Q: The target is the YokE-like PH domain-containing protein from Bacillaceae: MELERHQYVKFRREMDPINLEQKHIEDVCYVSLYEDKIVTEEQEYKIHQVFDLSYRMLSEEYGFFYLHTSKGVMTLNVKDEPIEFIKKFREVEQK

The starting nanobody, numbered sequentially along its chain, is: QVQLQESGGGLVQAGGSLRLSCAASGNTFSSTPYGWYRQAPGKEREFVAAIETDGDTNYADSVKGRFTISRDNAKNTVYLQMNSLKPEDTAVYYCASRGKPYWGQGTQVTVSS

Predicted structure:
Amino acid sequence: MELERHQYVKFRREMDPINLEQKHIEDVCYVSLYEDKIVTEEQEYKIHQVFDLSYRMLSEEYGFFYLHTSKGVMTLNVKDEPIEFIKKFREVEQK
Amino acid sequence: QVQLQESGGGLVQAGGSLRLSCAASGNTFSSTPYGWYRQAPGKEREFVAAIETDGDTNYADSVKGRFTISRDNAKNTVYLQMNSLKPEDTAVYYCASRGKPYWGQGTQVTVSS
């Protein structure tokens, strides 16, 4: 049962075949919190493998959401502060 | 709650070795993964190594083959054995766990050329 999720984006480049210019594409993704895991498009982490969550906003619409895990730091590009996600994560941890 | 206390840092010449210790207090040591992260001045905190509850280990590519993480459940202590040290390993090393506090206070490692 999903407790919370937060939107993140992945950037990729495509060549415009008409103008021969690069286009920047944003693919919308979600990171999801469950009682026993955190799931991204790329990886699934057991909840105990996630030491901490933090974020740094670079602007009103762009920032980084960091997952500090036993497998390393996963960095997600976010468009808003993941405040509710972090709050819910902290509630699961206390159990 | 868990308290984390790092020790074992210091000044060492390149090619040398150090062993860091993280003493953990609390009642869940054997059921908790632990990790080591490091932060050099002006840089973001980066992953170094972690040890799972089942003993599986993970290492950053930059330290693989040189560093070894281990745990001693009887002493509630996690170790980071650092061999073949390089100046690039200079940083404050932090112990990490799931729980509050998530991070220890850090121990300075300085590797001179």
């Amino acid at each position: 049962m999903e407790l919370e999720r937060h939107q993140y984006v992945k950037f990729r480049r495509e060549m415009d075949p008409i103008n021969l210019e690069q286009k920047h594409i944003e693919d919308v993704c979600y990171v999801s919190l469950y009682e026993d895991k955190i799931v991204t498009e790329e990886q699934e982490y057991k909840i105990h493998q996630v030491f901490d969550l933090s974020y740094r906003m670079l602007s009103e619409e762009y920032g980084f959401f960091y997952l500090h895990t036993s497998k390393g730091v996963m960095t997600l590009n976010v468009k808003d502060e993941p405040i509710e996600f972090i709050k819910k994560f902290r509630e699961v941890e206390q159990k | 709650q868990v308290q984390l206390q790092e020790s074992g840092g210091g000044l060492v010449q390149a090619g040398g070795s150090l062993r860091l210790s993280c003493a953990a207090s609390g009642n869940t040591f054997s059921s908790t993964p632990y990790g080591w992260y490091r932060q050099a001045p002006g840089k973001e905190r980066e992953f170094v190594a972690a040890i799972e509850t089942d003993g599986d280990t993970n290492y950053a590519d930059s330290v693989k083959g040189r560093f070894t993480i281990s745990r001693d459940n009887a002493k509630n202590t996690v170790y980071l054995q650092m061999n073949s040290l390089k100046p690039e390993d200079t940083a404050v090393y932090y112990c990490a766990s799931r729980g509050k506090p998530y991070w220890g206070q850090g121990t300075q490692v300085t590797v001179s050329s």

A: All structures and outcomes here come from a prediction model, so real binding may differ.

Q: What does P33R+R98P do to the starting nanobody?

A: It gives a poorer predicted binder. Originally, P33 in CDR1 rests against target H48 and F51, while R98 in CDR3 lies along target I47, H48 and E93 and hydrogen-bonds to the I47 backbone. Proline cannot supply that bond, but the variant has no reliable pose, and neither replacement can be singled out.

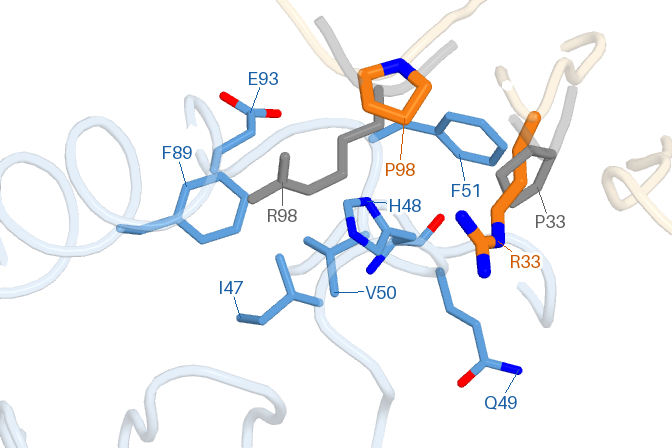
P33R+R98P is shown near target I47, H48, F51 and E93, with old side chains gray, new ones orange and target residues blue. These views use one predicted model apiece and draw its polar contacts as dashes; the text counts only contacts that most of the models share.

Q: What about Y102V in CDR3?

A: The modelled interface improves, and this becomes the template. The tyrosine touches target D52 and hydrogen-bonds to R90 and E93. Valine gives up those bonds and sits against target F51 and D52, while binder R98 gains a bond to the target's F89 backbone. A compact nonpolar group may let the loop settle better beside F51.

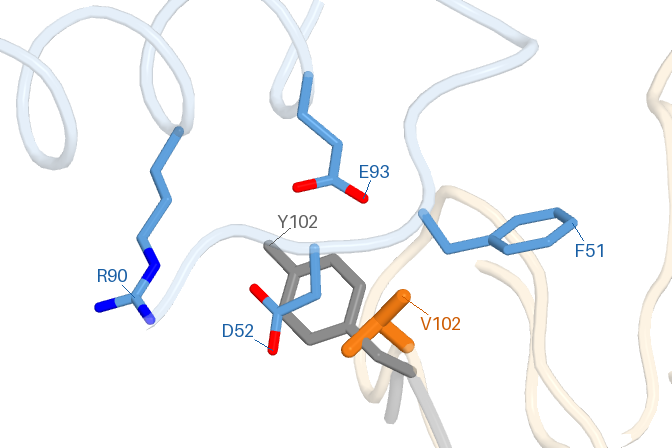
Y102V is shown with target F51, D52, R90 and E93.

Q: And S97R, in the same loop?

A: The modelled interface deteriorates sharply, so the template stays. Serine only grazes target F51, and the arginine variant cannot be placed with confidence. So faint a contact does not explain the loss.

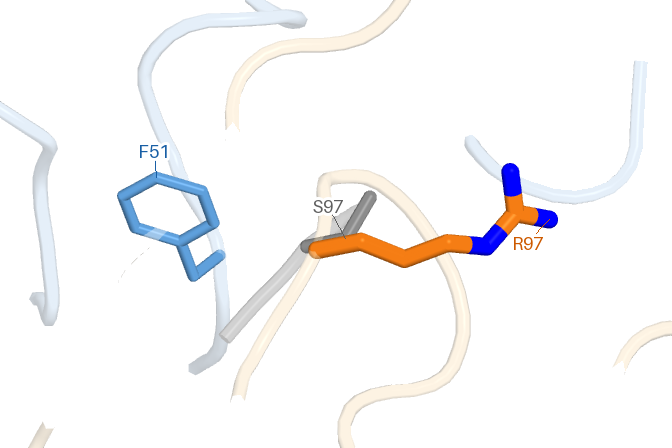
S97R is shown beside target F51.

Q: What happens with P33S+S97R?

A: This is a better predicted binder and the new template. Where P33 only leans on target H48, Q49 and F51, serine hydrogen-bonds to H48 through both side chain and backbone, and still touches F51. Binder E52 also settles against target Q49, while R97 merely brushes F51. Since S97R alone fares badly, P33S makes the difference in this pair, plausibly by supplying hydrogen-bond donors that proline lacks.

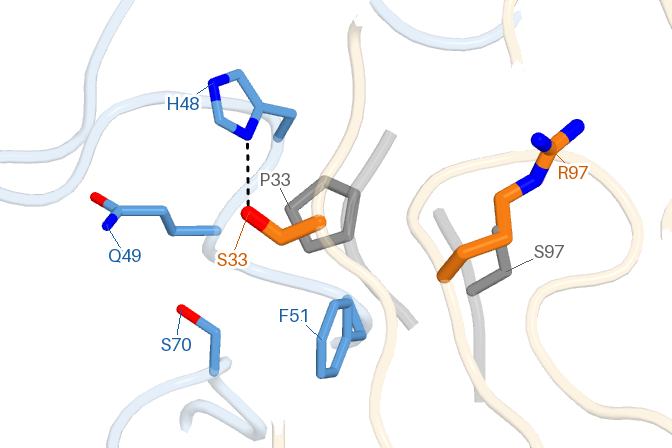
P33S+S97R is shown with target H48, Q49, F51 and S70.

Q: How does G35L+R98K fare?

A: It is a much poorer predicted binder, with no dependable pose. G35 in CDR1 lies at the edge of target F51, and R98 bonds to the backbones of target I47 and F89. Leucine may crowd the interface, and lysine keeps the charge without arginine's broad bonding group, but their effects cannot be separated.

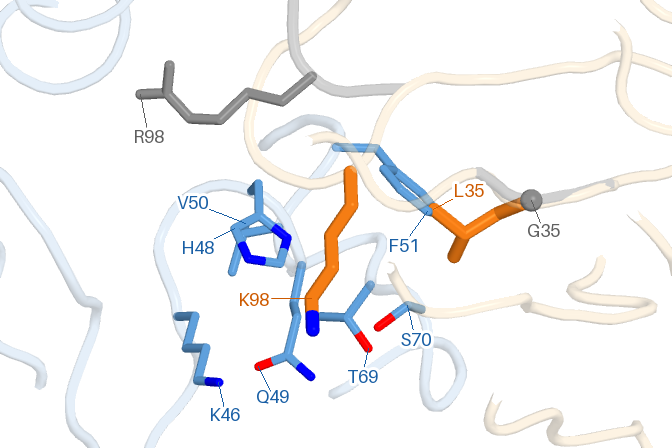
G35L+R98K is laid onto the template's pose near target H48, F51, T69 and S70.

Q: What follows from G99R in CDR3?

A: The modelled interface deteriorates badly. Glycine makes only light contact with target E93. Arginine might seem a natural partner for that acid, yet no convincing pose emerges, perhaps because the loop needs glycine's flexibility.

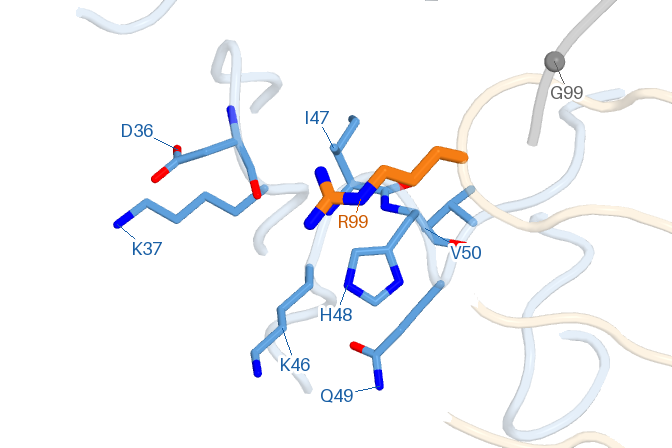
G99R is laid onto the template's pose near target K46, I47, H48 and Q49.

Q: And E52H in CDR2?

A: The result is a far poorer predicted binder with an uncertain pose. The binder's glutamate hydrogen-bonds to target Q49 and S70. A shorter, stiffer histidine probably cannot reach both.

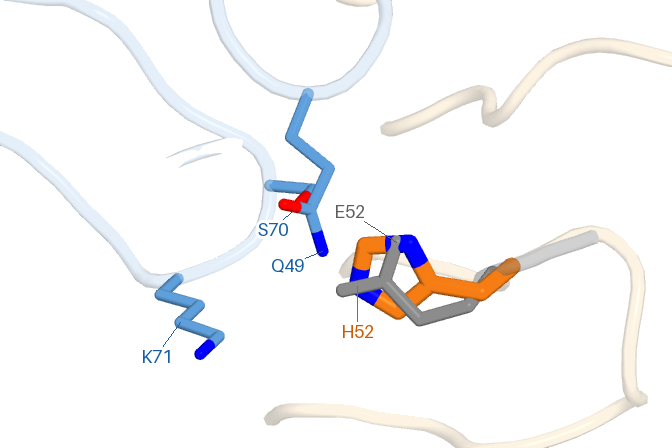
E52H is laid onto the template's pose beside target Q49, S70 and K71.

Q: What does T53I+V102Y bring?

A: The modelled interface deteriorates. In CDR2, isoleucine presses on target H48, which threonine hardly reaches. Y102 recovers its bonds to target R90 and E93 but gives up valine's contact with F51, and binder S33 loses its backbone bond to H48. The earlier preference for valine fits this result, though either replacement could contribute.

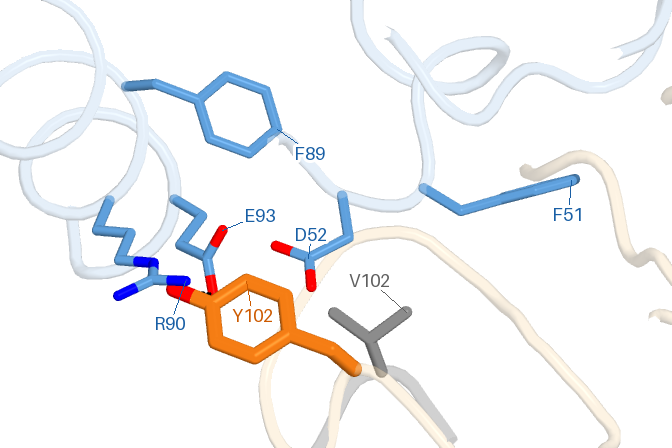
V102Y is shown with target F51, D52, R90 and E93.

Q: What about R98M?

A: The modelled interface deteriorates greatly, leaving no trustworthy pose. Arginine spans target I47, H48, F89 and E93. Methionine is also long, but lacks the charge and hydrogen-bond donors, which suggests that length is not enough.

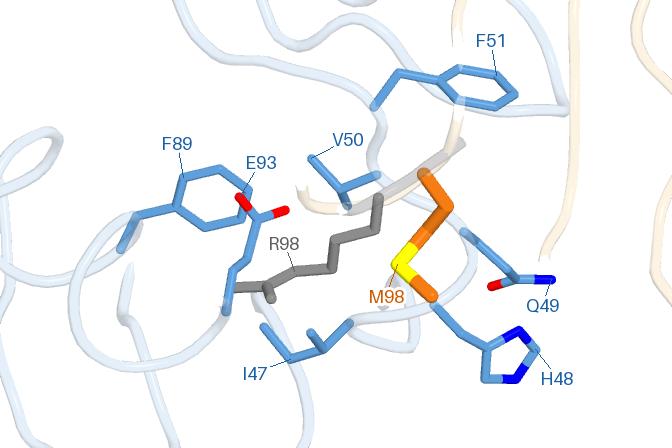
R98M is shown with target I47, H48, F89 and E93.

Q: And R97E?

A: This makes a much poorer predicted binder that cannot be positioned reliably. R97 only skims target F51, so contacts offer little explanation. An acid might be unwelcome in a loop that approaches target D52 and E93.

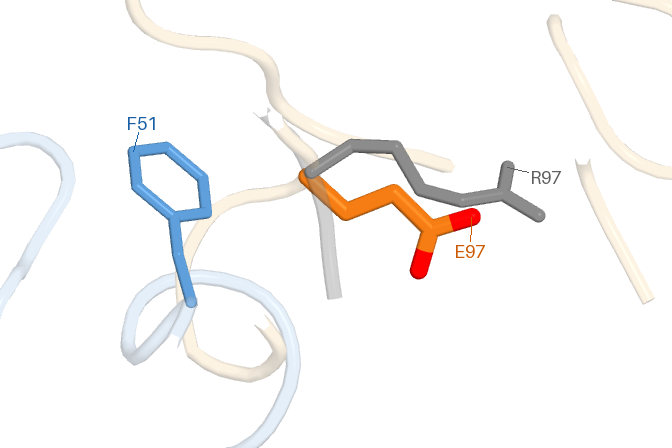
R97E is laid onto the template's pose beside target F51.

Q: What is the effect of T53S?

A: The modelled interface deteriorates. Both side chains barely reach target H48, but binder S33 loses its backbone bond to that histidine. The same bond disappears in the variant containing T53I, so threonine may help position the neighbouring CDR1.

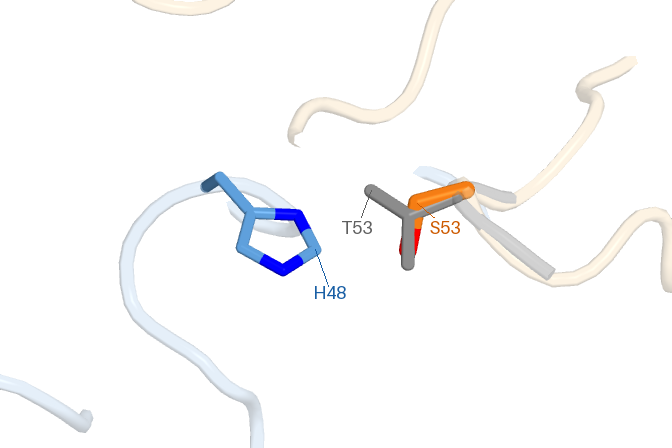
T53S is shown beside target H48.

Q: How does Y34V in CDR1 turn out?

A: It yields a better predicted binder and is carried forward as the template. Like tyrosine, valine scarcely touches target F51. The gain appears at binder Y37, in the framework, which adds a hydrogen bond to the target's G72 backbone. The benefit is probably indirect, through how the nanobody sits.

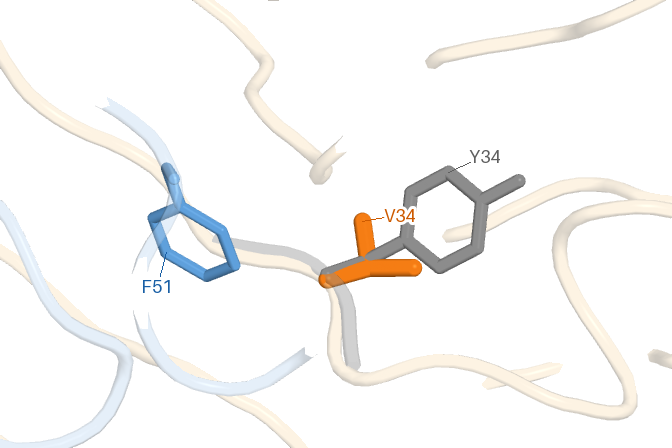
Y34V is shown beside target F51.

Q: What happens with R98L?

A: The modelled interface deteriorates markedly. Leucine keeps contact with target I47 and E93 but loses arginine's reach to H48 and F89. Binder E44 gains a bond to target Y66, while binder Y37 loses its bond to G72 and binder E52 lets go of Q49. Arginine seems to steady the interface well beyond its own neighbours.

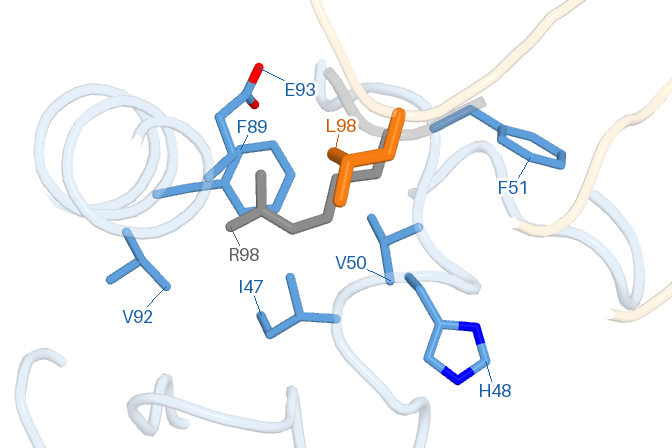
R98L is shown with target I47, H48, F89 and E93.

Q: And S33D+V34F?

A: Together they make a far poorer predicted binder. Aspartate keeps serine's bond to target H48 and adds one to S70, while phenylalanine, like valine, only grazes F51. Binder R98 gains a bond to the target's V92 backbone. However, binder E52 loses its S70 bond and its packing against Q49, and binder Y37 loses its G72 bond. D33 may compete with E52, or the larger residue 34 may undo valine's benefit.

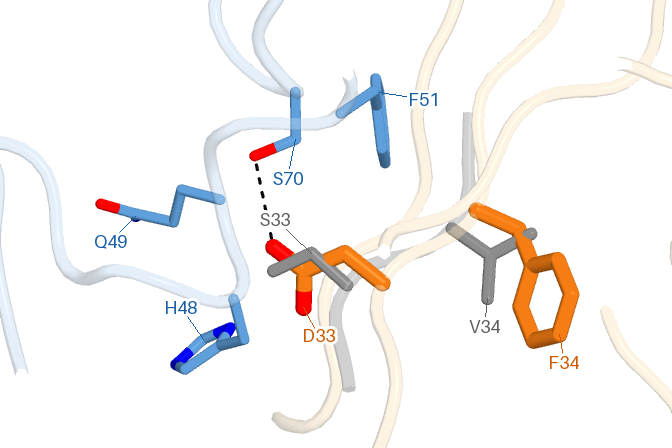
S33D+V34F is shown with target H48, Q49, F51 and S70.

Q: What does T32I in CDR1 do?

A: The modelled interface deteriorates severely, and the pose becomes uncertain. Threonine only brushes target H48, so its contacts leave the result unexplained.

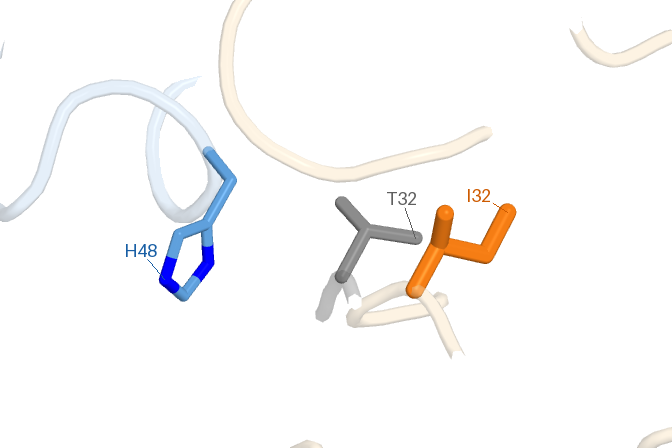
T32I is laid onto the template's pose beside target H48.

Q: What about its neighbour, S31K?

A: The modelled interface is essentially unchanged, and the template stays. Neither serine nor lysine has a lasting contact with the target, which probably explains why the added charge matters little.

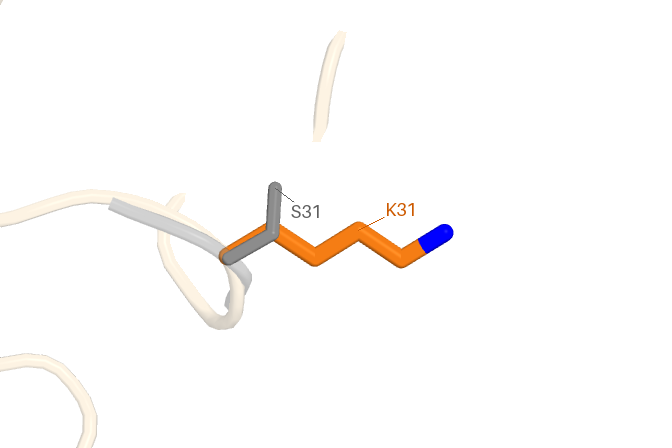
S31K is shown with no target residue close enough to be drawn.

Q: How does A50Q+N58L in CDR2 fare?

A: It is a much poorer predicted binder, without a credible pose. A50 fits against target S70, and N58 hydrogen-bonds to that residue's backbone. Glutamine may be too large and leucine's side chain cannot form the bond, but either could be responsible.

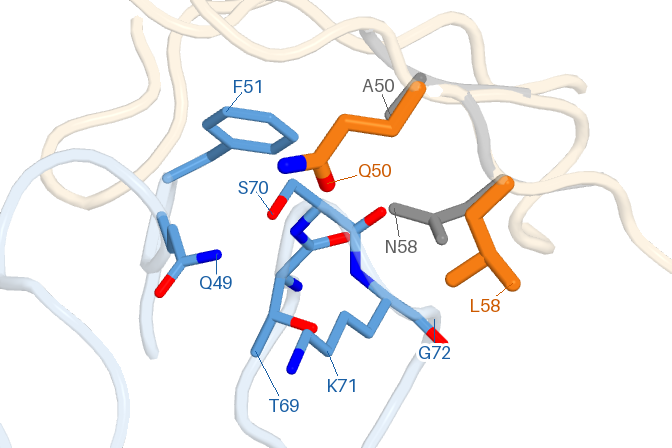
A50Q+N58L is laid onto the template's pose near target T69, S70, K71 and G72.

Q: And G35V?

A: The modelled interface deteriorates steeply, with no secure placement. Glycine just grazes target F51. Together with the variant containing G35L, this suggests there is little room for a branched side chain here.

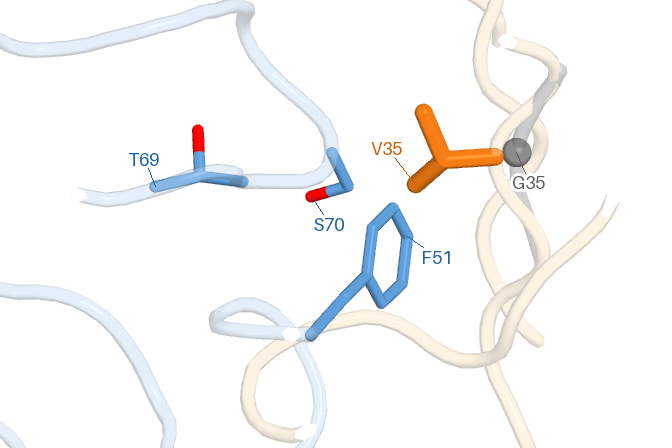
G35V is laid onto the template's pose near target F51, T69 and S70.

Q: What comes of G99P?

A: A far poorer predicted binder results, and its pose is unresolved. In this template, the glycine backbone hydrogen-bonds to target E93. Proline has no backbone NH and stiffens the loop. Since arginine also fares badly here, glycine's small size or flexibility probably matters too.

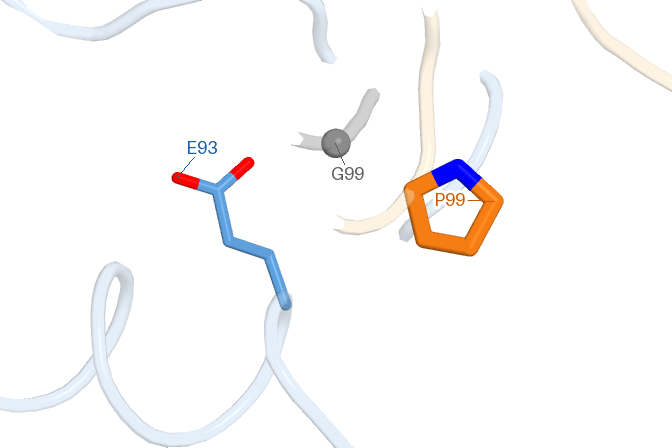
G99P is shown beside target E93.

Q: Which design is best overall?

A: The template carrying P33S+Y34V+S97R+Y102V is a far better predicted binder than the start, with a confidently modelled interface. Its sequence is: QVQLQESGGGLVQAGGSLRLSCAASGNTFSSTSVGWYRQAPGKEREFVAAIETDGDTNYADSVKGRFTISRDNAKNTVYLQMNSLKPEDTAVYYCARRGKPVWGQGTQVTVSS

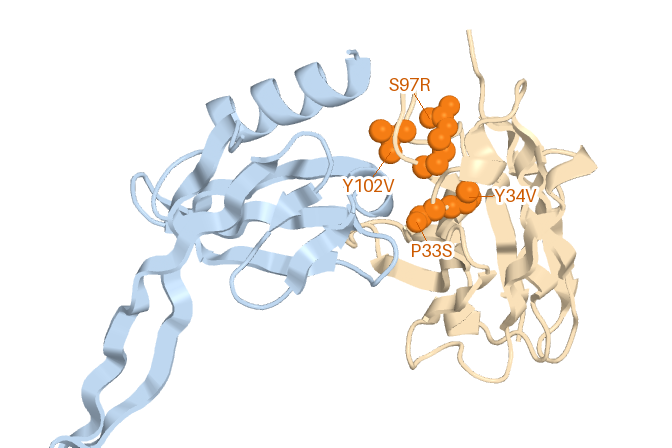
The final complex shows the target in pale blue, the binder in pale orange and the side chains that differ from the start as orange spheres.

Q: What does this target want from a binder?

A: The predictions favor a cluster of small and aromatic side chains around target F51, provided by binder S33, Y37, A96 and V102. They also favor well-placed polar partners: S33 for target H48, E52 for Q49 and S70, and N58 for the S70 backbone. In CDR3 they favor arginine at 98, stretching across target I47, H48, F89 and E93, followed by glycine bonding to E93.

The framework carries much of the modelled interface, though these positions are never varied. Binder Y37 bonds to the backbones of target T69 and G72, F47 covers S70 through G72, E44 forms a salt bridge with R56, and W103 meets D52 and H68.

At binder positions with little direct contact, the predictions favor T32, V34, G35 and T53, and accept R97 alongside S33, while position 31 tolerates lysine. They argue against bulk at 35, an acid at 97, nonpolar substitutes for R98, and replacing E52 or G99. Extra hydrogen bonds are no guarantee, as the variants with Y102 and D33 gain some while losing other contacts and are poorer predicted binders.